# Antibody Fv variants against ribosomal silencing factor RsfS

The target, RsfS from Bacteroidota: MVKTVKDPLVSKLTKALKSKKAQNILVLDMRETGQNVCDFFIICHGTSGVQAQGIAENSIRELRKEEGFKPIQVEGLANAEWILVDYGNVVAHIFREDMREFFRLEDLWADAKITTV

The starting Fv, each chain numbered sequentially: VH: EVQLLESGGGLVQPGGSLRLSCAASGFDIRGYYMSWVRQAPGKGLEWVSSILKSPLLTYYADSVKGRFTISRDNSKNTLYLQMNSLRAEDTAVYYCARFGLGKSGSPEDQPVWGQGTTVTVSS VL: QAVLTQPASLSASPGASASLTCTLRSGISVGSRSIYWYQQKPGSPPQYLLRYKSDSDKQQGSGVPSRFSGSKDASANAGILLISGLQSEDEADYYCMIYRFIGGVFGGGTKLTVL

Every structure and binding effect described here was predicted by computation, not measured.

## CDR3 contacts with the target's helical residues

In round 1, VL p.Tyr99Asn in CDR-L3 was predicted to impair binding. The tyrosine had rested against target Leu108, whereas the variant could not be placed reliably on RsfS. A small polar amide was probably a poor partner for leucine, and the starting design was kept.

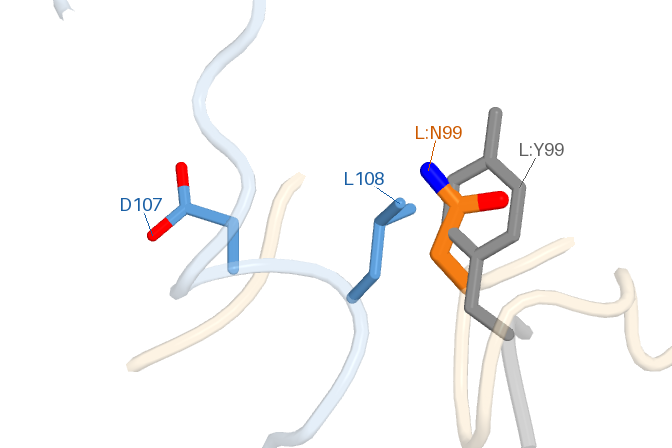
VL p.Tyr99Asn beside target Asp107 and Leu108, with the old side chain gray, the new one orange and target residues blue. Here and below, any dashes link polar atoms that lie close in one sampled model; the discussion ignores those that don't recur across predictions.

Round 2 introduced VH p.Asp109Tyr in CDR-H3, which was predicted to stabilize the complex. Both side chains met target Phe102, but an aromatic ring presumably suited that nonpolar neighbor better than a carboxylate. VH Leu101 also gained a backbone hydrogen bond to target Arg104, while VH Ser54 lost its bond to target Glu75. This variant became the best design so far.

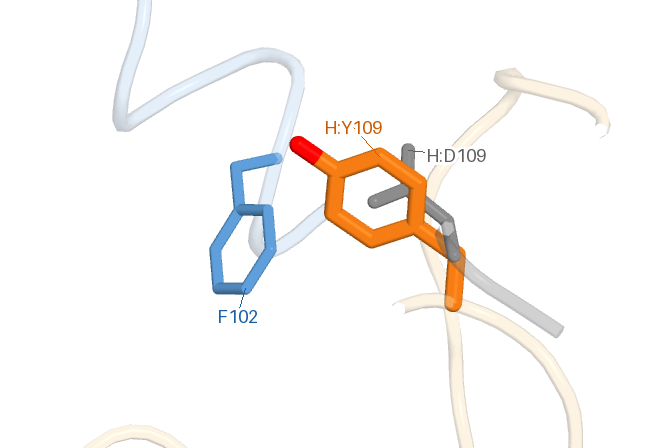
VH p.Asp109Tyr beside target Phe102.

## CDR-H2, CDR-H3 and the VL loops

Round 3, VH p.Leu56Phe + VH p.Leu101Val, left predicted binding about the same. In CDR-H2, Leu56 had lain against target Val37, Leu84 and Val91; phenylalanine only grazed the valines. In CDR-H3, valine gave up the leucine's hydrogen bond to target Arg104 and its contact with target Leu108. These losses did not explain the neutral result, and neither replacement was kept.

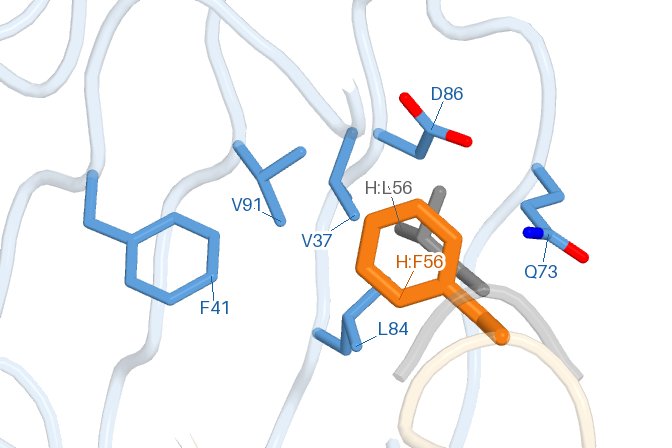
VH p.Leu56Phe among target Val37, Phe41, Leu84 and Val91.

In round 4, VL p.Arg33Gln + VL p.Ile102Met was predicted to destabilize the complex and was set aside. VL Arg33 in CDR-L1 had formed a salt bridge with target Asp111, and VL Ile102 in CDR-L3 had touched target Leu108 and Trp109. The variant had no dependable docked structure, and the effects of the two replacements could not be separated.

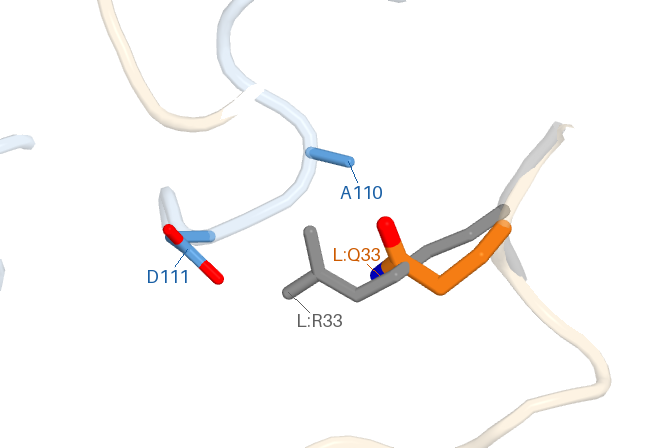
VL p.Arg33Gln near target Ala110 and Asp111, with the variant superimposed on the earlier design's pose.

Round 5 tested VH p.Leu56Ala, which was predicted to impair binding. Alanine lost the leucine's contacts with target Val37, Leu84 and Val91 and merely brushed Asp86. Since phenylalanine had been tolerated in round 3, this hydrophobic patch seemed to need more bulk than a methyl group. Leucine stayed.

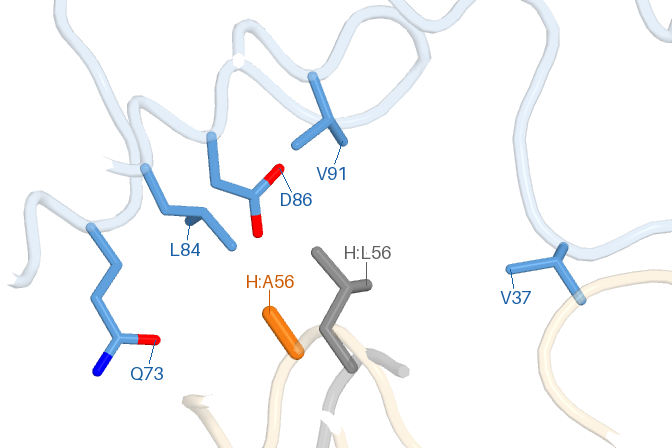
VH p.Leu56Ala near target Val37, Leu84, Asp86 and Val91.

The combination in round 6, VH p.Leu57Asp + VH p.Leu101Ile + VL p.Arg33Lys, was predicted to destabilize the complex. No trustworthy binding orientation emerged. VH Leu57 in CDR-H2 had sat against target Phe41 and Trp82, where burying a charge would probably be costly. The two conservative replacements could also have contributed, and all three were dropped.

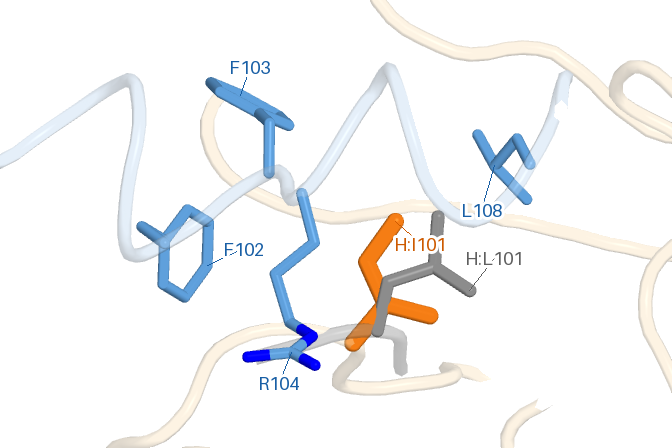
VH p.Leu101Ile near target Phe102, Phe103, Arg104 and Leu108.

With VL p.Arg33Tyr in round 7, predicted binding was essentially unchanged. Tyrosine preserved the contact with target Ala110 and exchanged the salt bridge to target Asp111 for a hydrogen bond. A neutral donor could apparently stand in for the positive charge, but the best design so far retained arginine.

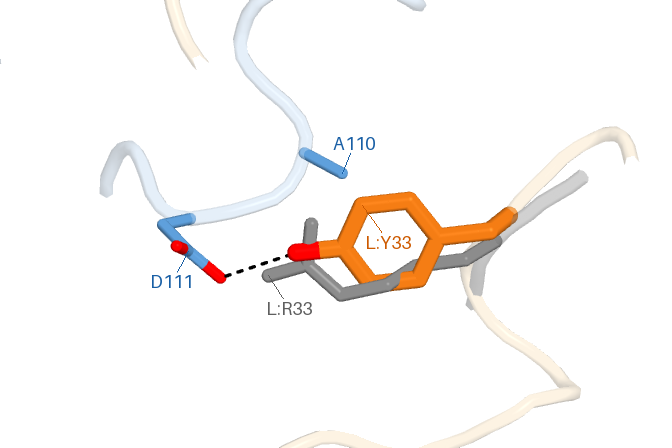
VL p.Arg33Tyr beside target Ala110 and Asp111.

In round 8, VL p.Tyr99Val was predicted to impair binding. Valine made no persistent contact with RsfS, the Fv shifted, and VH Tyr33 and VL Ile102 also lost touch with target Leu108. Together with round 1, this suggested that the position needed the reach of a ring, beyond simple hydrophobicity. Tyrosine remained.

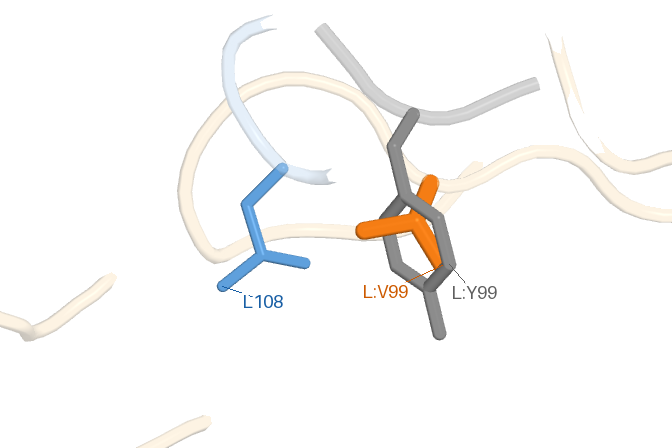
VL p.Tyr99Val beside target Leu108.

Round 9 brought VL p.Phe101Asn in CDR-L3, which was predicted to improve binding. Asparagine kept the main-chain hydrogen bond with target Leu108 and the contact with Trp109, but shed the ring's contacts with target Thr33, Gln35 and Asp111. Those polar loop residues may have been poor neighbors for a bulky hydrophobe. The bond from VH Ser54 to target Glu75 also returned, and the replacement was carried forward.

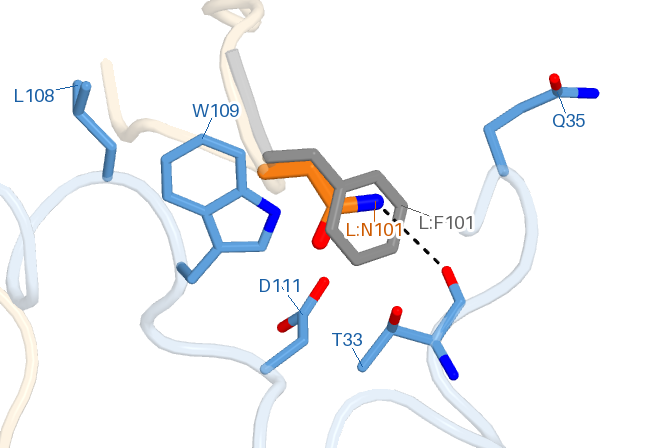
VL p.Phe101Asn among target Thr33, Gln35, Leu108, Trp109 and Asp111.

VH p.Leu57Val, in round 10, was predicted to destabilize the complex severely and was discarded. Leucine had reached Phe41 and Trp82 on the target's strands; valine instead met target Val37 and Trp109. VH Leu101 also lost its hydrogen bond to target Arg104. The shorter, β-branched side chain probably could not fill the same space, although it was also hydrophobic.

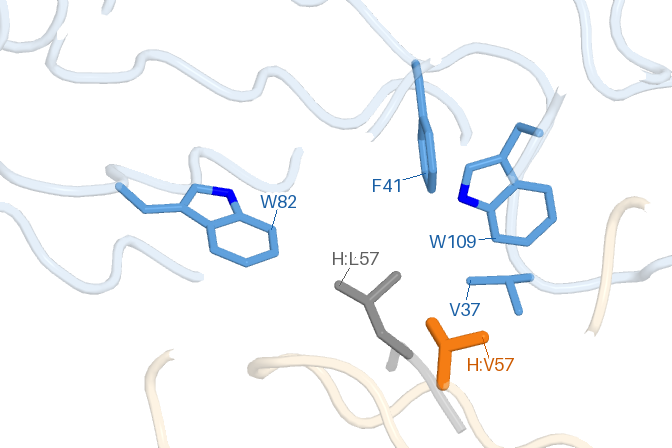
VH p.Leu57Val among target Val37, Phe41, Trp82 and Trp109.

## VL opposite target Arg104 to Trp109

Round 11 combined VL p.Ser34Ile + VL p.Tyr99Phe + VL p.Ile102Gly and was predicted to improve binding greatly. In CDR-L1, Ile34 settled against target Asp107, which serine had only skimmed, while VL Phe99 kept a ring on target Leu108. VL Gly102 traded the isoleucine's contact with target Trp109 for a main-chain hydrogen bond with target Leu108, perhaps because glycine let the backbones approach. No single replacement could be credited, and all three entered the best design so far.

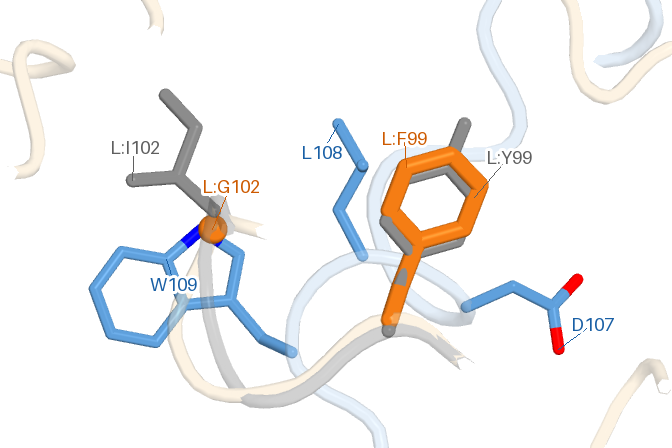
VL p.Tyr99Phe + VL p.Ile102Gly near target Asp107, Leu108 and Trp109.

In round 12, VL p.Lys53Thr in CDR-L2 was predicted to impair binding. Lysine had formed a salt bridge with target Asp107 while lying near the like-charged target Arg104; threonine made only a glancing contact with that arginine. The bridge apparently outweighed any repulsion, and lysine was retained.

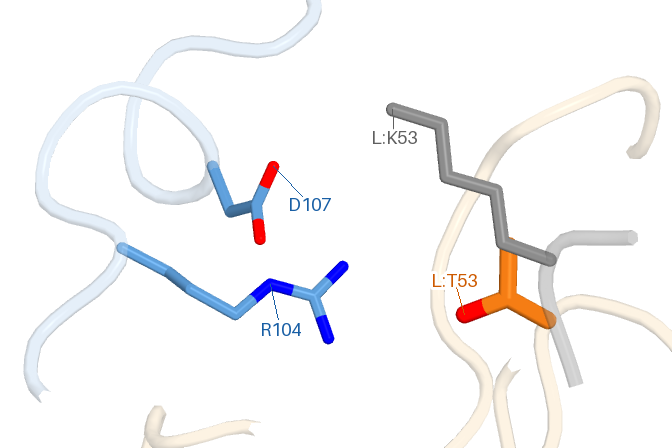
VL p.Lys53Thr near target Arg104 and Asp107.

The framework replacement of round 13, VL p.Arg51Asp, was predicted to destabilize the complex and was not kept. It removed a positive charge near target Arg104, but aspartate found no lasting partner, perhaps being too short. VH Ser54 and VH Leu57 also lost their contacts with target Glu75 and Trp82, respectively. Reversing a charge had not been enough to create a salt bridge.

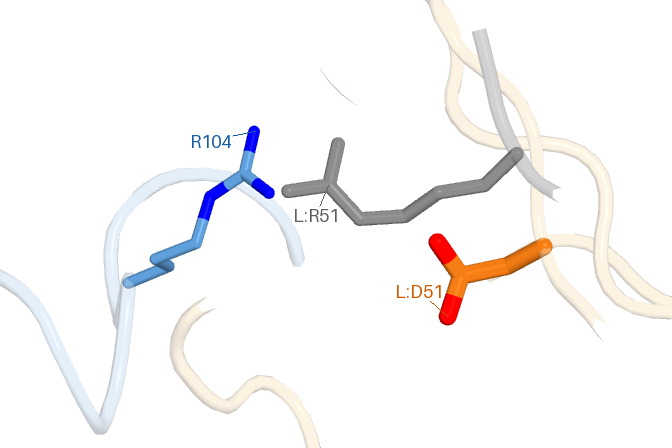
VL p.Arg51Asp near target Arg104.

## The VH loops and CDR-L3

In round 14, VH p.Ser54Arg + VH p.Tyr59Gln in CDR-H2 was predicted to stabilize the complex. Where serine had offered a hydrogen bond to target Glu75, arginine formed a salt bridge, lay along target Trp82 and Leu84, and bonded to that tryptophan's backbone. VH Lys53 switched from that backbone to a salt bridge with target Glu81. VH Gln59 lost the tyrosine's contact with target Gln35. Arginine's length and charge seemed the likelier source of the gain, but it was not tested alone. Both replacements were carried forward.

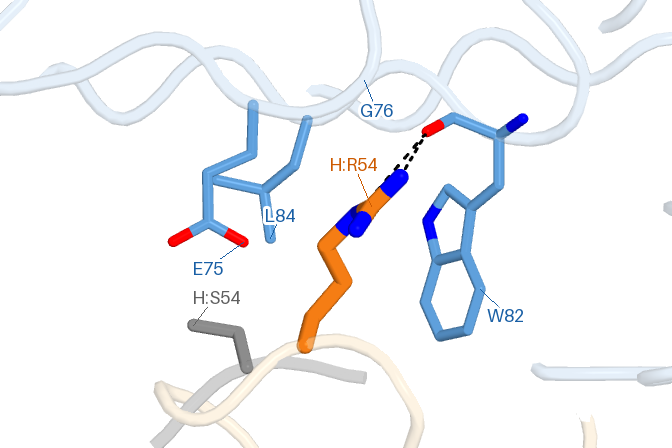
VH p.Ser54Arg among target Glu75, Gly76, Trp82 and Leu84.

Round 15 tested VL p.Gly102Arg, which was predicted to impair binding. The main-chain hydrogen bond with target Leu108 disappeared, and arginine made no consistent contact in return. A long side chain plausibly hindered the close approach of the backbones. Glycine stayed.

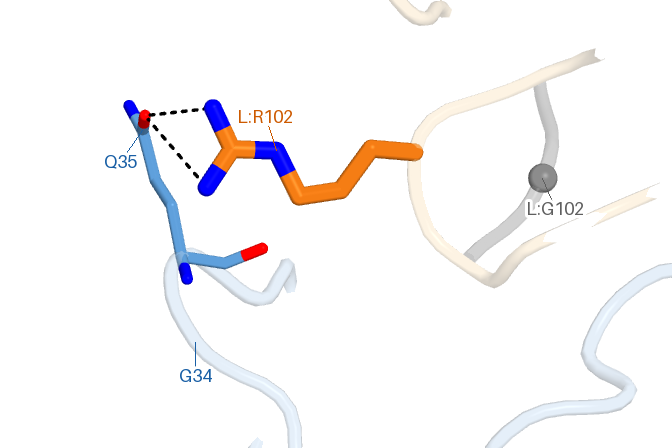
VL p.Gly102Arg near target Gly34 and Gln35, with the earlier binder superimposed on the new pose.

In round 16, VH p.Leu101Ala + VH p.Tyr109Met + VL p.Arg51Tyr was predicted to destabilize the complex. VH Ala101 touched target Phe102 instead of the leucine's partners, target Arg104, Asp107 and Leu108. VH Met109 left target Phe102 for Arg104, which VL Tyr51 scarcely reached. Poorer CDR-H3 packing was a plausible cause, although round 13 had shown that VL position 51 could matter too. None of the replacements was kept.

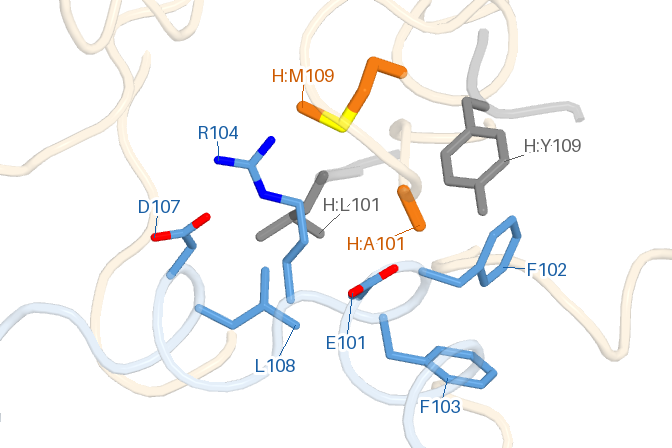
VH p.Leu101Ala + VH p.Tyr109Met near target Phe102, Arg104, Asp107 and Leu108.

Round 17, VH p.Tyr32Phe in CDR-H1, had no appreciable effect on predicted binding. Either ring lay against target Phe102, suggesting that the hydroxyl was dispensable, although VH Glu108 lost its contact with the same residue. Tyrosine was retained.

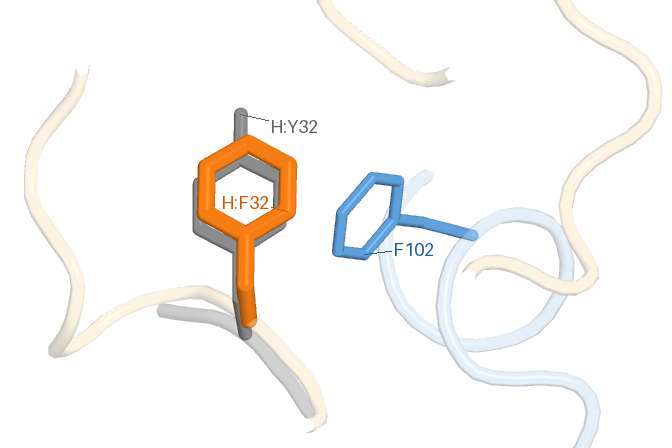
VH p.Tyr32Phe beside target Phe102.

## The interface as a whole

The best design overall came from round 14 and was predicted to bind far better than the start. It carried VH p.Ser54Arg + VH p.Tyr59Gln + VH p.Asp109Tyr + VL p.Ser34Ile + VL p.Tyr99Phe + VL p.Phe101Asn + VL p.Ile102Gly.

Its sequence: VH: EVQLLESGGGLVQPGGSLRLSCAASGFDIRGYYMSWVRQAPGKGLEWVSSILKRPLLTQYADSVKGRFTISRDNSKNTLYLQMNSLRAEDTAVYYCARFGLGKSGSPEYQPVWGQGTTVTVSS VL: QAVLTQPASLSASPGASASLTCTLRSGISVGSRIIYWYQQKPGSPPQYLLRYKSDSDKQQGSGVPSRFSGSKDASANAGILLISGLQSEDEADYYCMIFRNGGGVFGGGTKLTVL

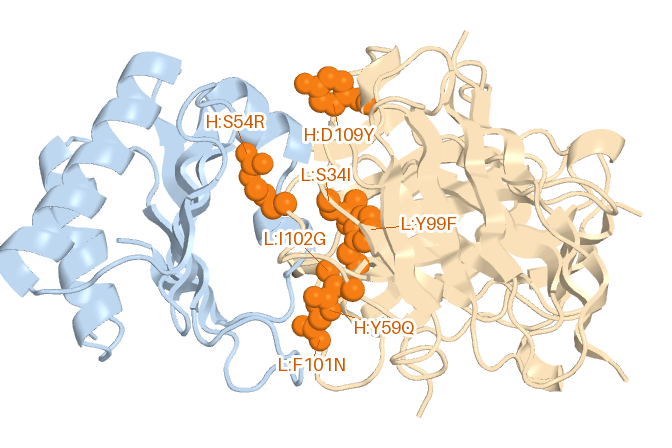
The final complex, with RsfS pale blue, the Fv pale orange and side chains that differ from the start as orange spheres.

The predictions favored a well-fitted hydrophobic center: leucine at VH 57 against target Phe41 and Trp82, a sizable nonpolar residue at VH 56, and aromatic rings at VH 109 and VL 99 facing target Phe102 and Leu108, respectively. In CDR-L3 they favored asparagine over phenylalanine at VL 101, and glycine at VL 102 beside the target's backbone. Around these, the preferred design paired VH Arg54 with target Glu75 and VL Lys53 with target Asp107, while either arginine or tyrosine at VL 33 served target Asp111.

The predictions disfavored shortening VH 56 or 57, removing the ring at VL 99, placing arginine at VL 102 and giving up the salt bridge at VL 53. They also argued against aspartate at VL 51, even though the original arginine sat near a like charge.